The starting design was an antibody Fv modelled against a bacterial HicA family toxin from a type II toxin-antitoxin system. All structures and binding effects described here came from computation, not measurement.

Target: MKLSLKIGPSKKMEKLVESVGWTYLRPGPGSHKIFEHPDFNYHISIPYSRKDMDKGMWNKLLKQAGLK

Starting design: VH: QVQLVQSGAEVKKPGSSVKVSCKASGGSLYLSVLSWVRQAPGQGLEWMGWIIPLLSTTNYAQKFQGRVIITADESSNTAYMELNSLKSEDTAVYYCAKGDAVIINELEVDVHFGFDIWGQGTMVTVSS VL: DIVLTQTPLSLPVSLGDQASISCRSSQSLLDSDGNTQLHWYLQKPGQSPKLLIYKVSNRASGVPDRFSGSGSGTDFTLKISRVEAEDLGVYFCSQSLDDSSLTFGAGTKLELK

The two are predicted to dock like this:
Amino acid sequence: MKLSLKIGPSKKMEKLVESVGWTYLRPGPGSHKIFEHPDFNYHISIPYSRKDMDKGMWNKLLKQAGLK
Amino acid sequence: QVQLVQSGAEVKKPGSSVKVSCKASGGSLYLSVLSWVRQAPGQGLEWMGWIIPLLSTTNYAQKFQGRVIITADESSNTAYMELNSLKSEDTAVYYCAKGDAVIINELEVDVHFGFDIWGQGTMVTVSS
Amino acid sequence: DIVLTQTPLSLPVSLGDQASISCRSSQSLLDSDGNTQLHWYLQKPGQSPKLLIYKVSNRASGVPDRFSGSGSGTDFTLKISRVEAEDLGVYFCSQSLDDSSLTFGAGTKLELK
Repeated sequence: MKLSLKIGPSKKMEKLVESVGWTYLRPGPGSHKIFEHPDFNYHISIPYSRKDMDKGMWNKLLKQAGLK
Repeated sequence: QVQLVQSGAEVKKPGSSVKVSCKASGGSLYLSVLSWVRQAPGQGLEWMGWIIPLLSTTNYAQKFQGRVIITADESSNTAYMELNSLKSEDTAVYYCAKGDAVIINELEVDVHFGFDIWGQGTMVTVSS
Repeated sequence: DIVLTQTPLSLPVSLGDQASISCRSSQSLLDSDGNTQLHWYLQKPGQSPKLLIYKVSNRASGVPDRFSGSGSGTDFTLKISRVEAEDLGVYFCSQSLDDSSLTFGAGTKLELK
């Protein structure tokens, strides 16, 4: 059954990527957190303290995390 | 492989409360619909409510509205069902059961309400 | 609430028989996305329910192809082409069209004659 996914704050994206095995690695430039995953050969960078992420960044992070 | 392991059996007095836990391993509750279903001895299945942590959404069956609280703790990958003001007719096996919450795109989640993973059940006996 | 009426409530069989279980809904289970939200579970004695069929006709992972589901609107059928001993137990239909009021049928006990 299709339900609406609301774009959320940075903390929601962190929970999403953690739910599929990404773990916090280190801080990154520009108020970002860097995450790693054993099955991916790249890191992902998630801005922190954002109340509302822009749609483009939200979709990019979903793709990078393997969520779509 | 995803598994749901529930807390142990409980014996309660009328008017008290019970809180049953449901811990997931091998998969995340955050990307799930987690439901509580009970079965009185010799009876059928009765849905109590569900939680979808990704959507910060809960729903309760009308019969249990005001008596049941369903929560999830993402850090421990554990869901809880608390049932208050217990009566003898609340004597049952309580199951947690899950389906997947699958992100389709940035705007939609496909939630599977055909529950493919069930906990082992928790017997709650309410007697004086 | 959407009422699901299962028939029969008890179905005595011999091993190797074909079995057919009916579930009738008080209203259509077709959702706005074109999916019919009717599911089937088997509960063996002393065990938790197990999903057999989701959305009318889709077999869950690991479910043998002797199980098939069919139907539309308000009338649904679960068929077992050749009953095996491991198929004995209680079968429940369930609806999730109303995601704020999930309901189950009363169950059909598949048992040996």

Binder residues carry H: for the heavy chain or L: for the light, and target residues have no prefix. Numbering runs sequentially along each chain.

The CDR-H3 loop lay along the target's first residues, with H:V111, H:V109 and H:L107 forming backbone hydrogen bonds to M1, L3 and L5. CDR-H2 leucines touched L3, L5 and L16, while CDR-H1 rested on the helix bearing K15, L16 and S19. The light chain met M1 and K2. This design was the first template, meaning the best so far, on which the next mutations were made.

## Trial 1: H:107

The mutation was L to F at position H:107, whose backbone bonded to L5. With it in place, the binder was predicted to roughly match the template, which was kept. The ring added contact with K55, to no evident benefit.

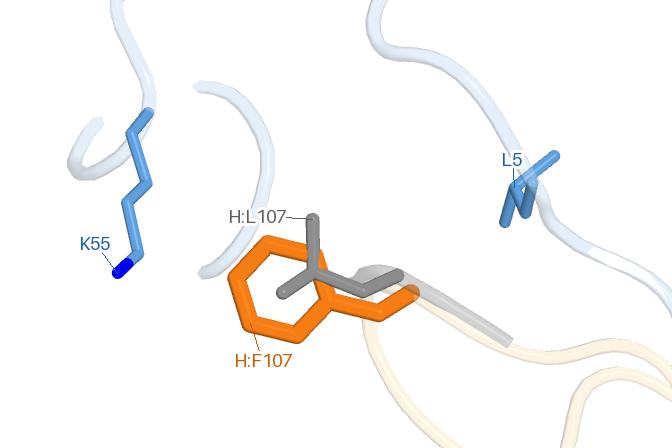
L to F at H:107 beside L5 and K55, with the old side chain gray, the new one orange and target residues blue. Here and below, any dashes link polar atoms that lie close in one sampled model; the text counts only contacts that most of the models share.

## Trial 2: H:31 and H:106

L to I at position H:31, which touched S19, came with E to I at H:106, which touched N59 and formed a salt bridge with K55. The variant's predicted grip was tighter, and it became the template. H:I31 still met S19, while H:I106 lay against K55, W58 and N59. Nonpolar packing may have outweighed the lost bridge, though neither mutation was tested alone.

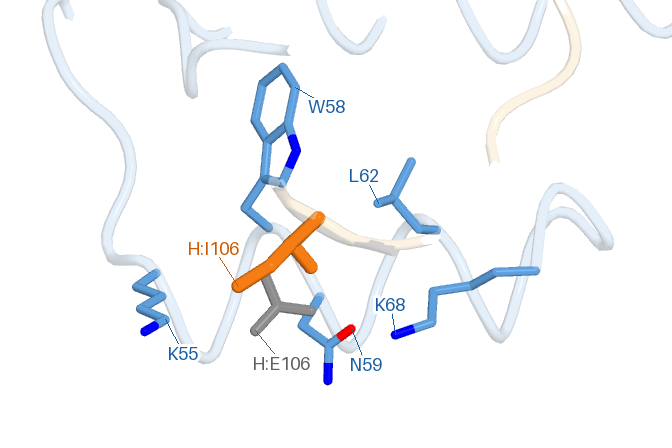
E to I at H:106 beside K55, W58 and N59.

## Trial 3: H:30

Y to I at position H:30 replaced a ring lying against K15, L16 and S19. Binding was expected to weaken greatly, so the tyrosine stayed. The variant could not be placed reliably on the target, perhaps because isoleucine covered too little of the helix.

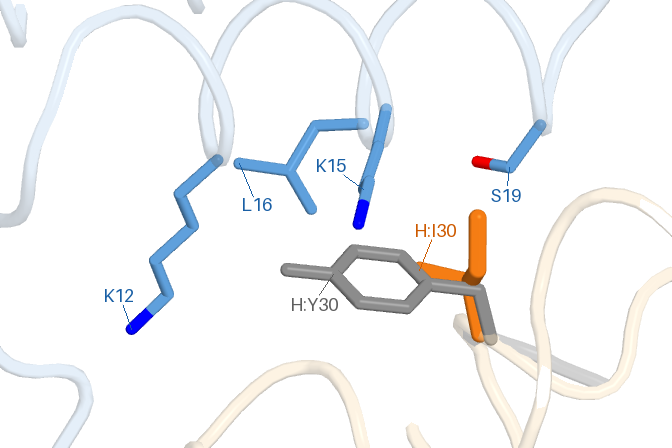
Y to I at H:30 near K15, L16 and S19.

## Trial 4: H:30 and L:37

Y to L at position H:30, on that same helix, was paired with Q to A at L:37, which touched M1. Predicted binding was far poorer, and both were dropped. No dependable arrangement emerged. Losing the ring again was a plausible cause, although L:A37 may have contributed.

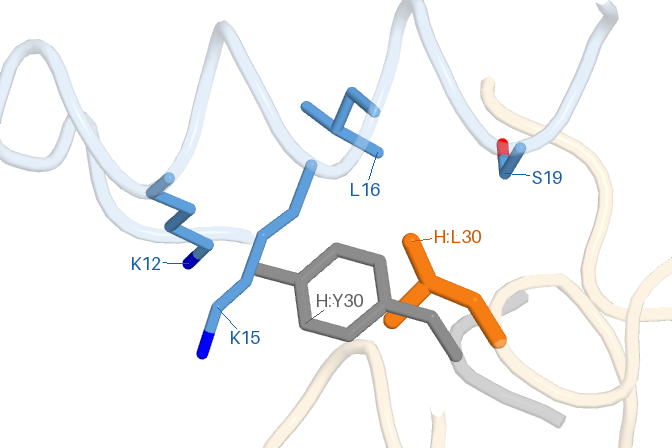
Y to L at H:30 near K15, L16 and S19.

## Trial 5: H:52

I to N at position H:52 changed a CDR-H2 residue that only grazed L3. The binder was predicted to fall far short of the template and was discarded. Its placement was uncertain. So slight a contact did not explain the loss; the isoleucine may have supported its own loop.

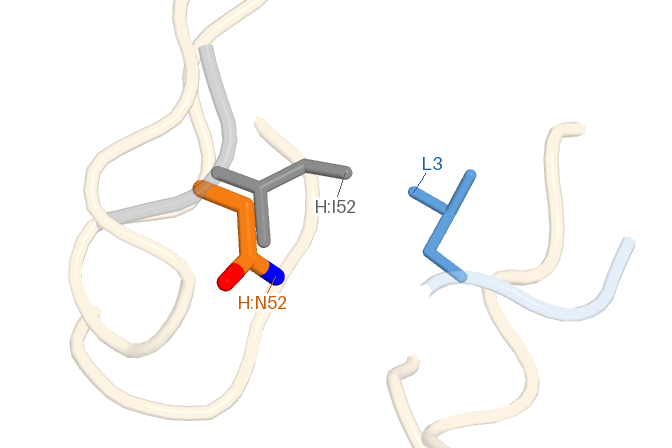
I to N at H:52 near L3.

## Trial 6: H:107

L to M at position H:107 revisited the backbone partner of L5. The modelled grip was hardly tighter or looser, and the template stood. The hydrogen bond survived, while H:I103 lost contact with L62. One flexible nonpolar side chain apparently served as well as another.

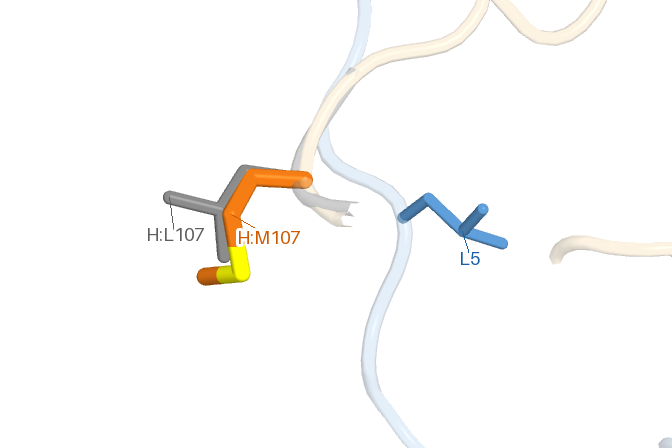
L to M at H:107 beside L5.

## Trial 7: H:55 and H:107

L to A at position H:55, which covered L3 and L5, accompanied L to I at H:107, bonded to L5. Binding was expected to weaken sharply, and neither was kept. No reliable complex emerged. Alanine probably left nonpolar surface uncovered, though the two effects could not be separated.

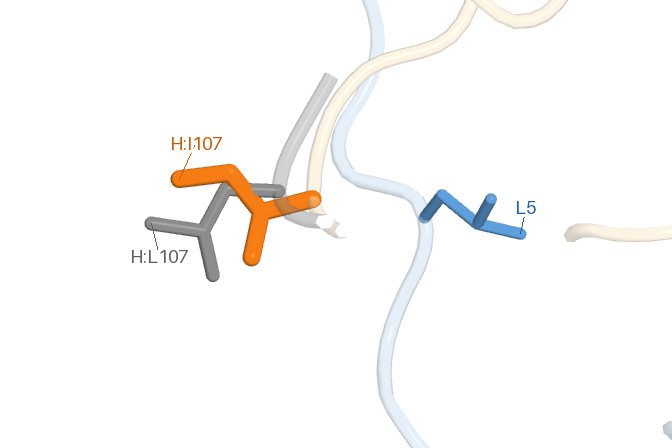
L to I at H:107 beside L5.

## Trial 8: H:105 and H:107

N to D at position H:105, which brushed L5 and K68, joined L to F at H:107, the partner of L5. Predicted binding was better, and both entered the template. H:D105 formed a salt bridge with K68, and H:F107 kept its backbone bond while reaching I7 and K55. Phenylalanine alone had made little difference earlier, hinting that the new charge or the combination mattered.

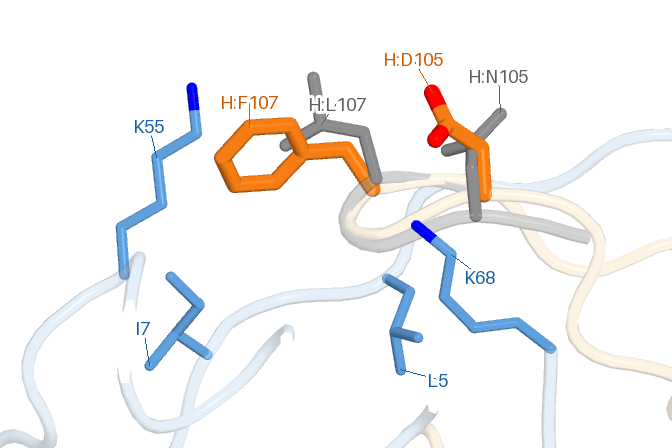
L to F at H:107 and N to D at H:105, with L5, I7, K55 and K68.

## Trial 9: H:107 and H:110

F to Y at position H:107 altered the ring against I7 and K55, and D to W at H:110 replaced a hydrogen-bond partner of the M1 backbone. The binder was predicted to underperform the template, which stayed. H:Y107 lost K55, H:W110 rested on M1 and K2, and L:D33 gained a salt bridge with K2. These gains apparently did not repay the lost hydrogen bond and ring contact.

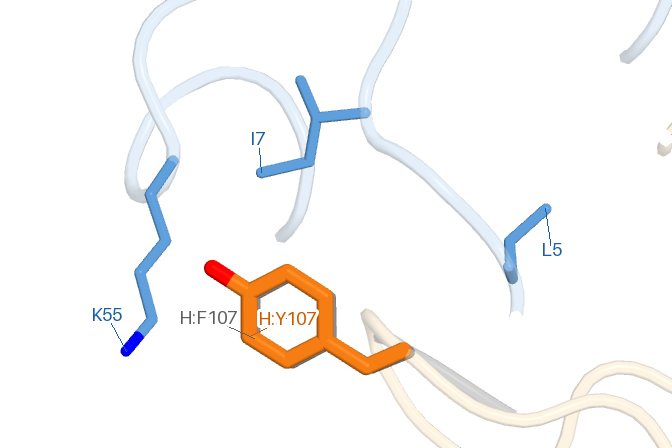
F to Y at H:107 beside L5, I7 and K55.

## Trial 10: H:54 and H:105

L to M at position H:54, against L5 and L16, came with D to Y at H:105, the partner of K68. The computed grip was much looser, and both were rejected. H:M54 kept L16 and made a backbone hydrogen bond to K12 but left L5. H:Y105 found no lasting contact, and H:I103 lost L16. Both the missing salt bridge and thinner packing could have hurt.

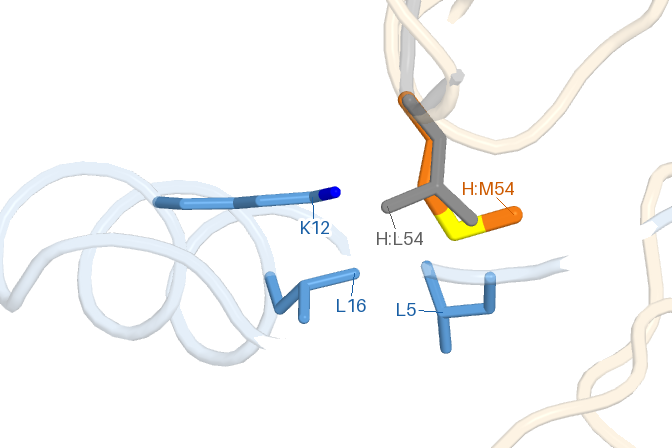
L to M at H:54 beside L5, K12 and L16.

## Trial 11: H:105 and H:113

D to S at position H:105, opposite K68, was combined with F to D at H:113, which lay on M1. Binding was expected to weaken greatly, leaving the template unchanged. The variant had no trustworthy placement. Removing a charge pair and putting a carboxylate beside methionine's nonpolar side chain were both plausible costs.

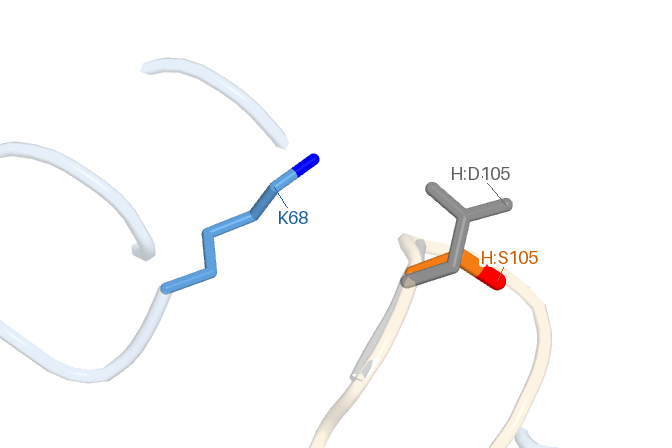
D to S at H:105 near K68.

## Trial 12: L:99

D to P at position L:99 changed a CDR-L3 residue touching M1. Predicted binding improved, and proline was carried forward. M1 remained its partner, so the contacts alone gave no explanation. Proline may have stiffened the loop or offered methionine a less polar neighbour.

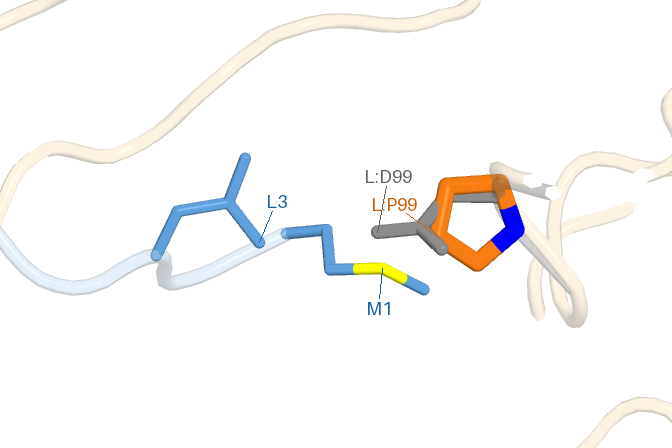
D to P at L:99 near M1 and L3.

## Trial 13: H:107 and H:111

F to R at position H:107, against I7 and K55, accompanied V to L at H:111, against L3. The binder was predicted to trail the template by far and was set aside. H:L111 kept the valine's contacts, but H:R107 lost the ring's packing and brought positive charge near K55. Among other shifts, the H:D105 bridge to K68 disappeared. Repulsion was a likely contributor.

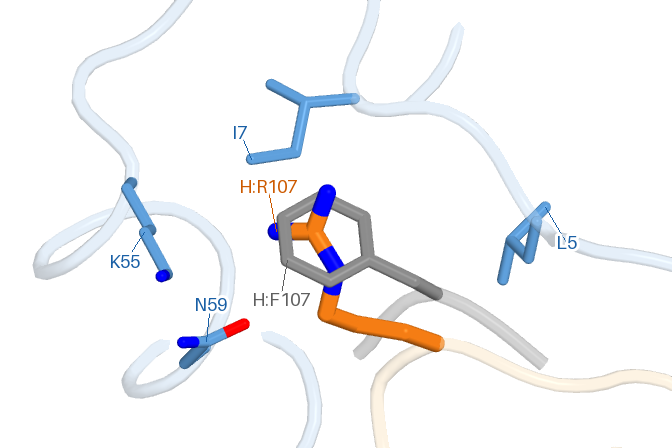
F to R at H:107 near L5, I7 and K55.

## Trial 14: H:111 and L:33

V to T at position H:111, which touched L3 and bonded to M1, came with D to N at L:33, beside K2. The modelled grip was far looser, so the template stood. L:N33 still met K2, and H:T111 kept its backbone bond, but both it and H:V109 lost their packing against L3. Threonine's hydroxyl may have suited this nonpolar spot poorly.

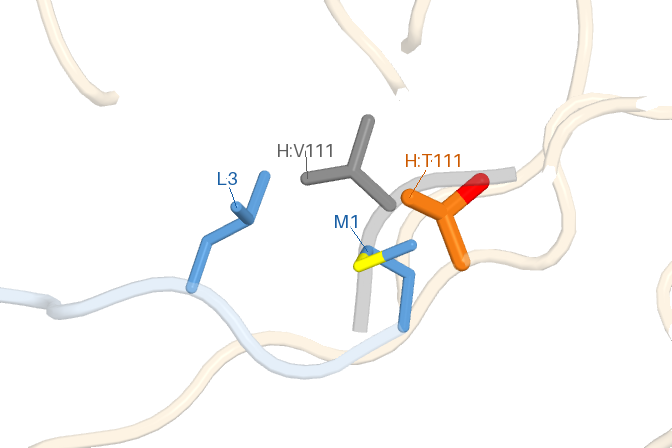
V to T at H:111 beside M1 and L3.

## Trial 15: H:55 and H:104

L to R at position H:55, over L3 and L5, was paired with I to V at H:104, against K2. Binding was expected to weaken severely, and neither was retained. The complex could not be modelled with confidence. A charge among leucines seemed the likelier cost, though it was not isolated.

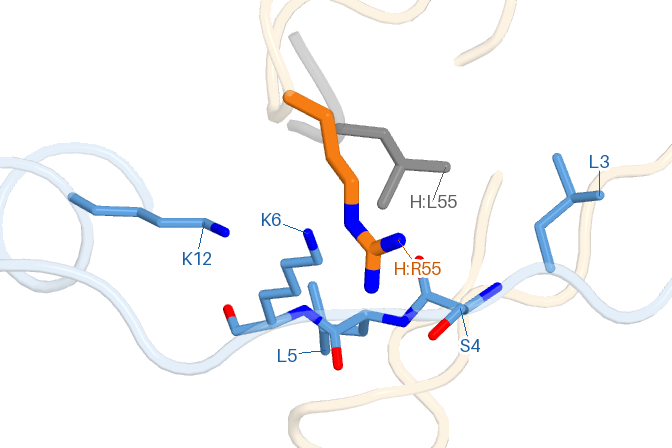
L to R at H:55, laid onto the template's pose, near L3, L5, K6 and K12.

## Trial 16: H:55

L to T at position H:55 changed that same contact with L3 and L5 on its own. Predicted binding was far poorer, and leucine stayed. Again no reliable placement emerged. Together with the alanine and arginine variants, this suggested a need for nonpolar bulk here.

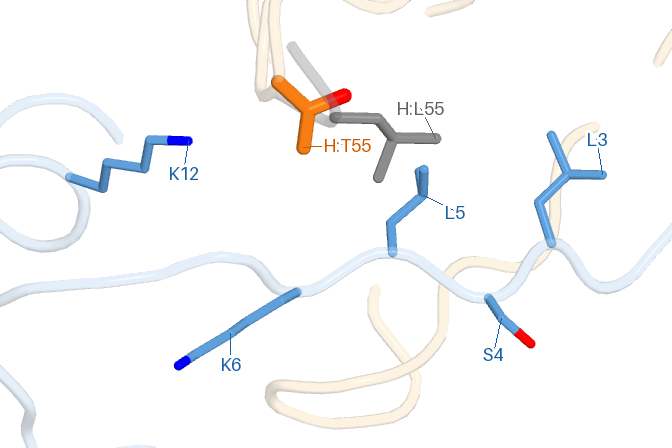
L to T at H:55 near L3 and L5.

## Trial 17: H:114 and L:96

G to D at position H:114, which had no lasting target contact, joined S to L at L:96, which skimmed M1. The binder was predicted to outperform the template and replaced it. L:L96 settled against M1, H:D114 still made no consistent contact, and H:E108 took over from L:D33 at K2. Better enclosure of M1 was plausible, but H:D114 might also have shaped the loop.

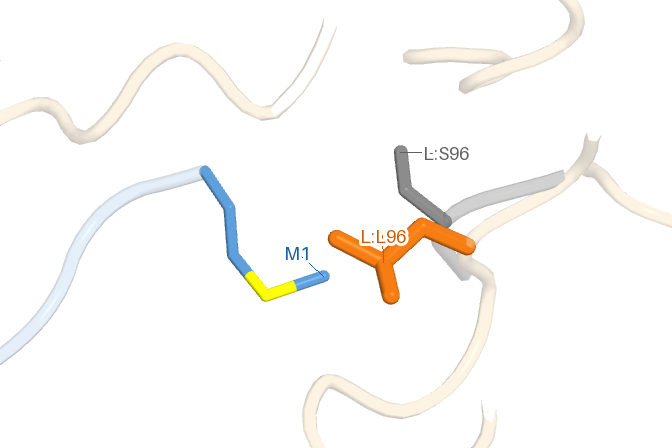
S to L at L:96 beside M1.

## Trial 18: H:107 and H:109

F to G at position H:107, against I7 and K55, came with V to I at H:109, against L3. The predicted grip was much looser, and both were dropped. The backbone bonds held and H:I109 added L5, but the ring's contacts vanished. Glycine may also have made the loop too flexible.

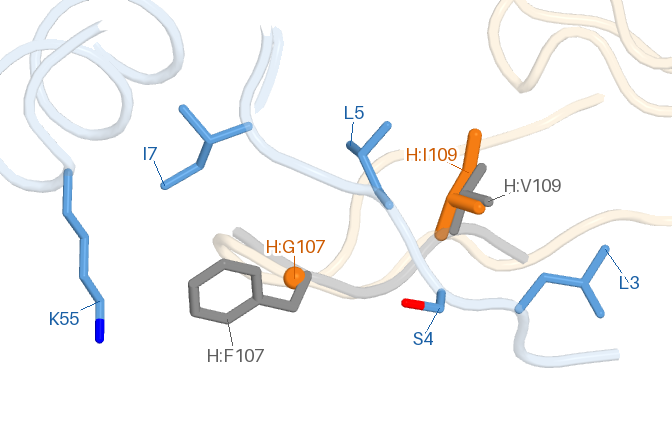
V to I at H:109 and F to G at H:107, with L3, L5, I7 and K55.

## The final design

The best design was the template from trial 17: VH: QVQLVQSGAEVKKPGSSVKVSCKASGGSLYISVLSWVRQAPGQGLEWMGWIIPLLSTTNYAQKFQGRVIITADESSNTAYMELNSLKSEDTAVYYCAKGDAVIIDIFEVDVHFDFDIWGQGTMVTVSS VL: DIVLTQTPLSLPVSLGDQASISCRSSQSLLDSDGNTQLHWYLQKPGQSPKLLIYKVSNRASGVPDRFSGSGSGTDFTLKISRVEAEDLGVYFCSQLLDPSSLTFGAGTKLELK

It carried H:I31, H:D105, H:I106, H:F107, H:D114, L:L96 and L:P99. It was predicted to bind far better than the start, with moderate confidence in the modelled interface.

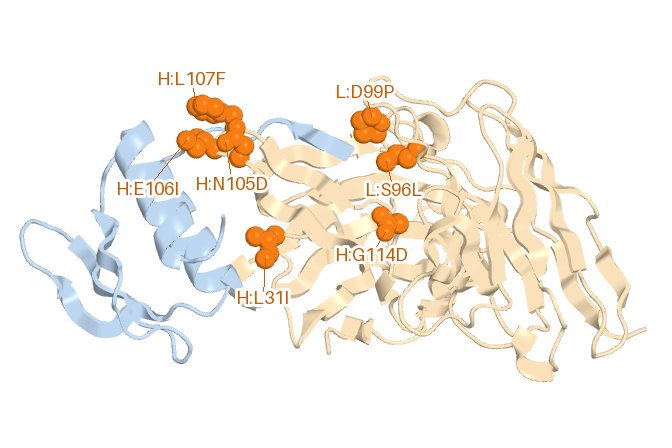
The final complex, with the target pale blue, the binder pale orange and mutated side chains as orange spheres.

The predictions favored backbone pairing of H:107, H:109 and H:111 with L5, L3 and M1, surrounded by nonpolar side chains. That meant leucines at H:54 and H:55, valine at H:111, and H:F113, L:L96 and L:P99 around M1. H:107 accepted leucine, methionine or phenylalanine. Farther out, they favored tyrosine at H:30 against the helix and, on evidence from paired mutations, isoleucine at H:106 and an acid at H:105 facing K68.

They disfavored losing the H:30 ring, making H:52 polar, or putting small or charged residues at H:55. With less certainty, because the mutations came in pairs, they also argued against polar residues at H:111 and H:113, and against glycine or a positive charge at H:107 beside K55.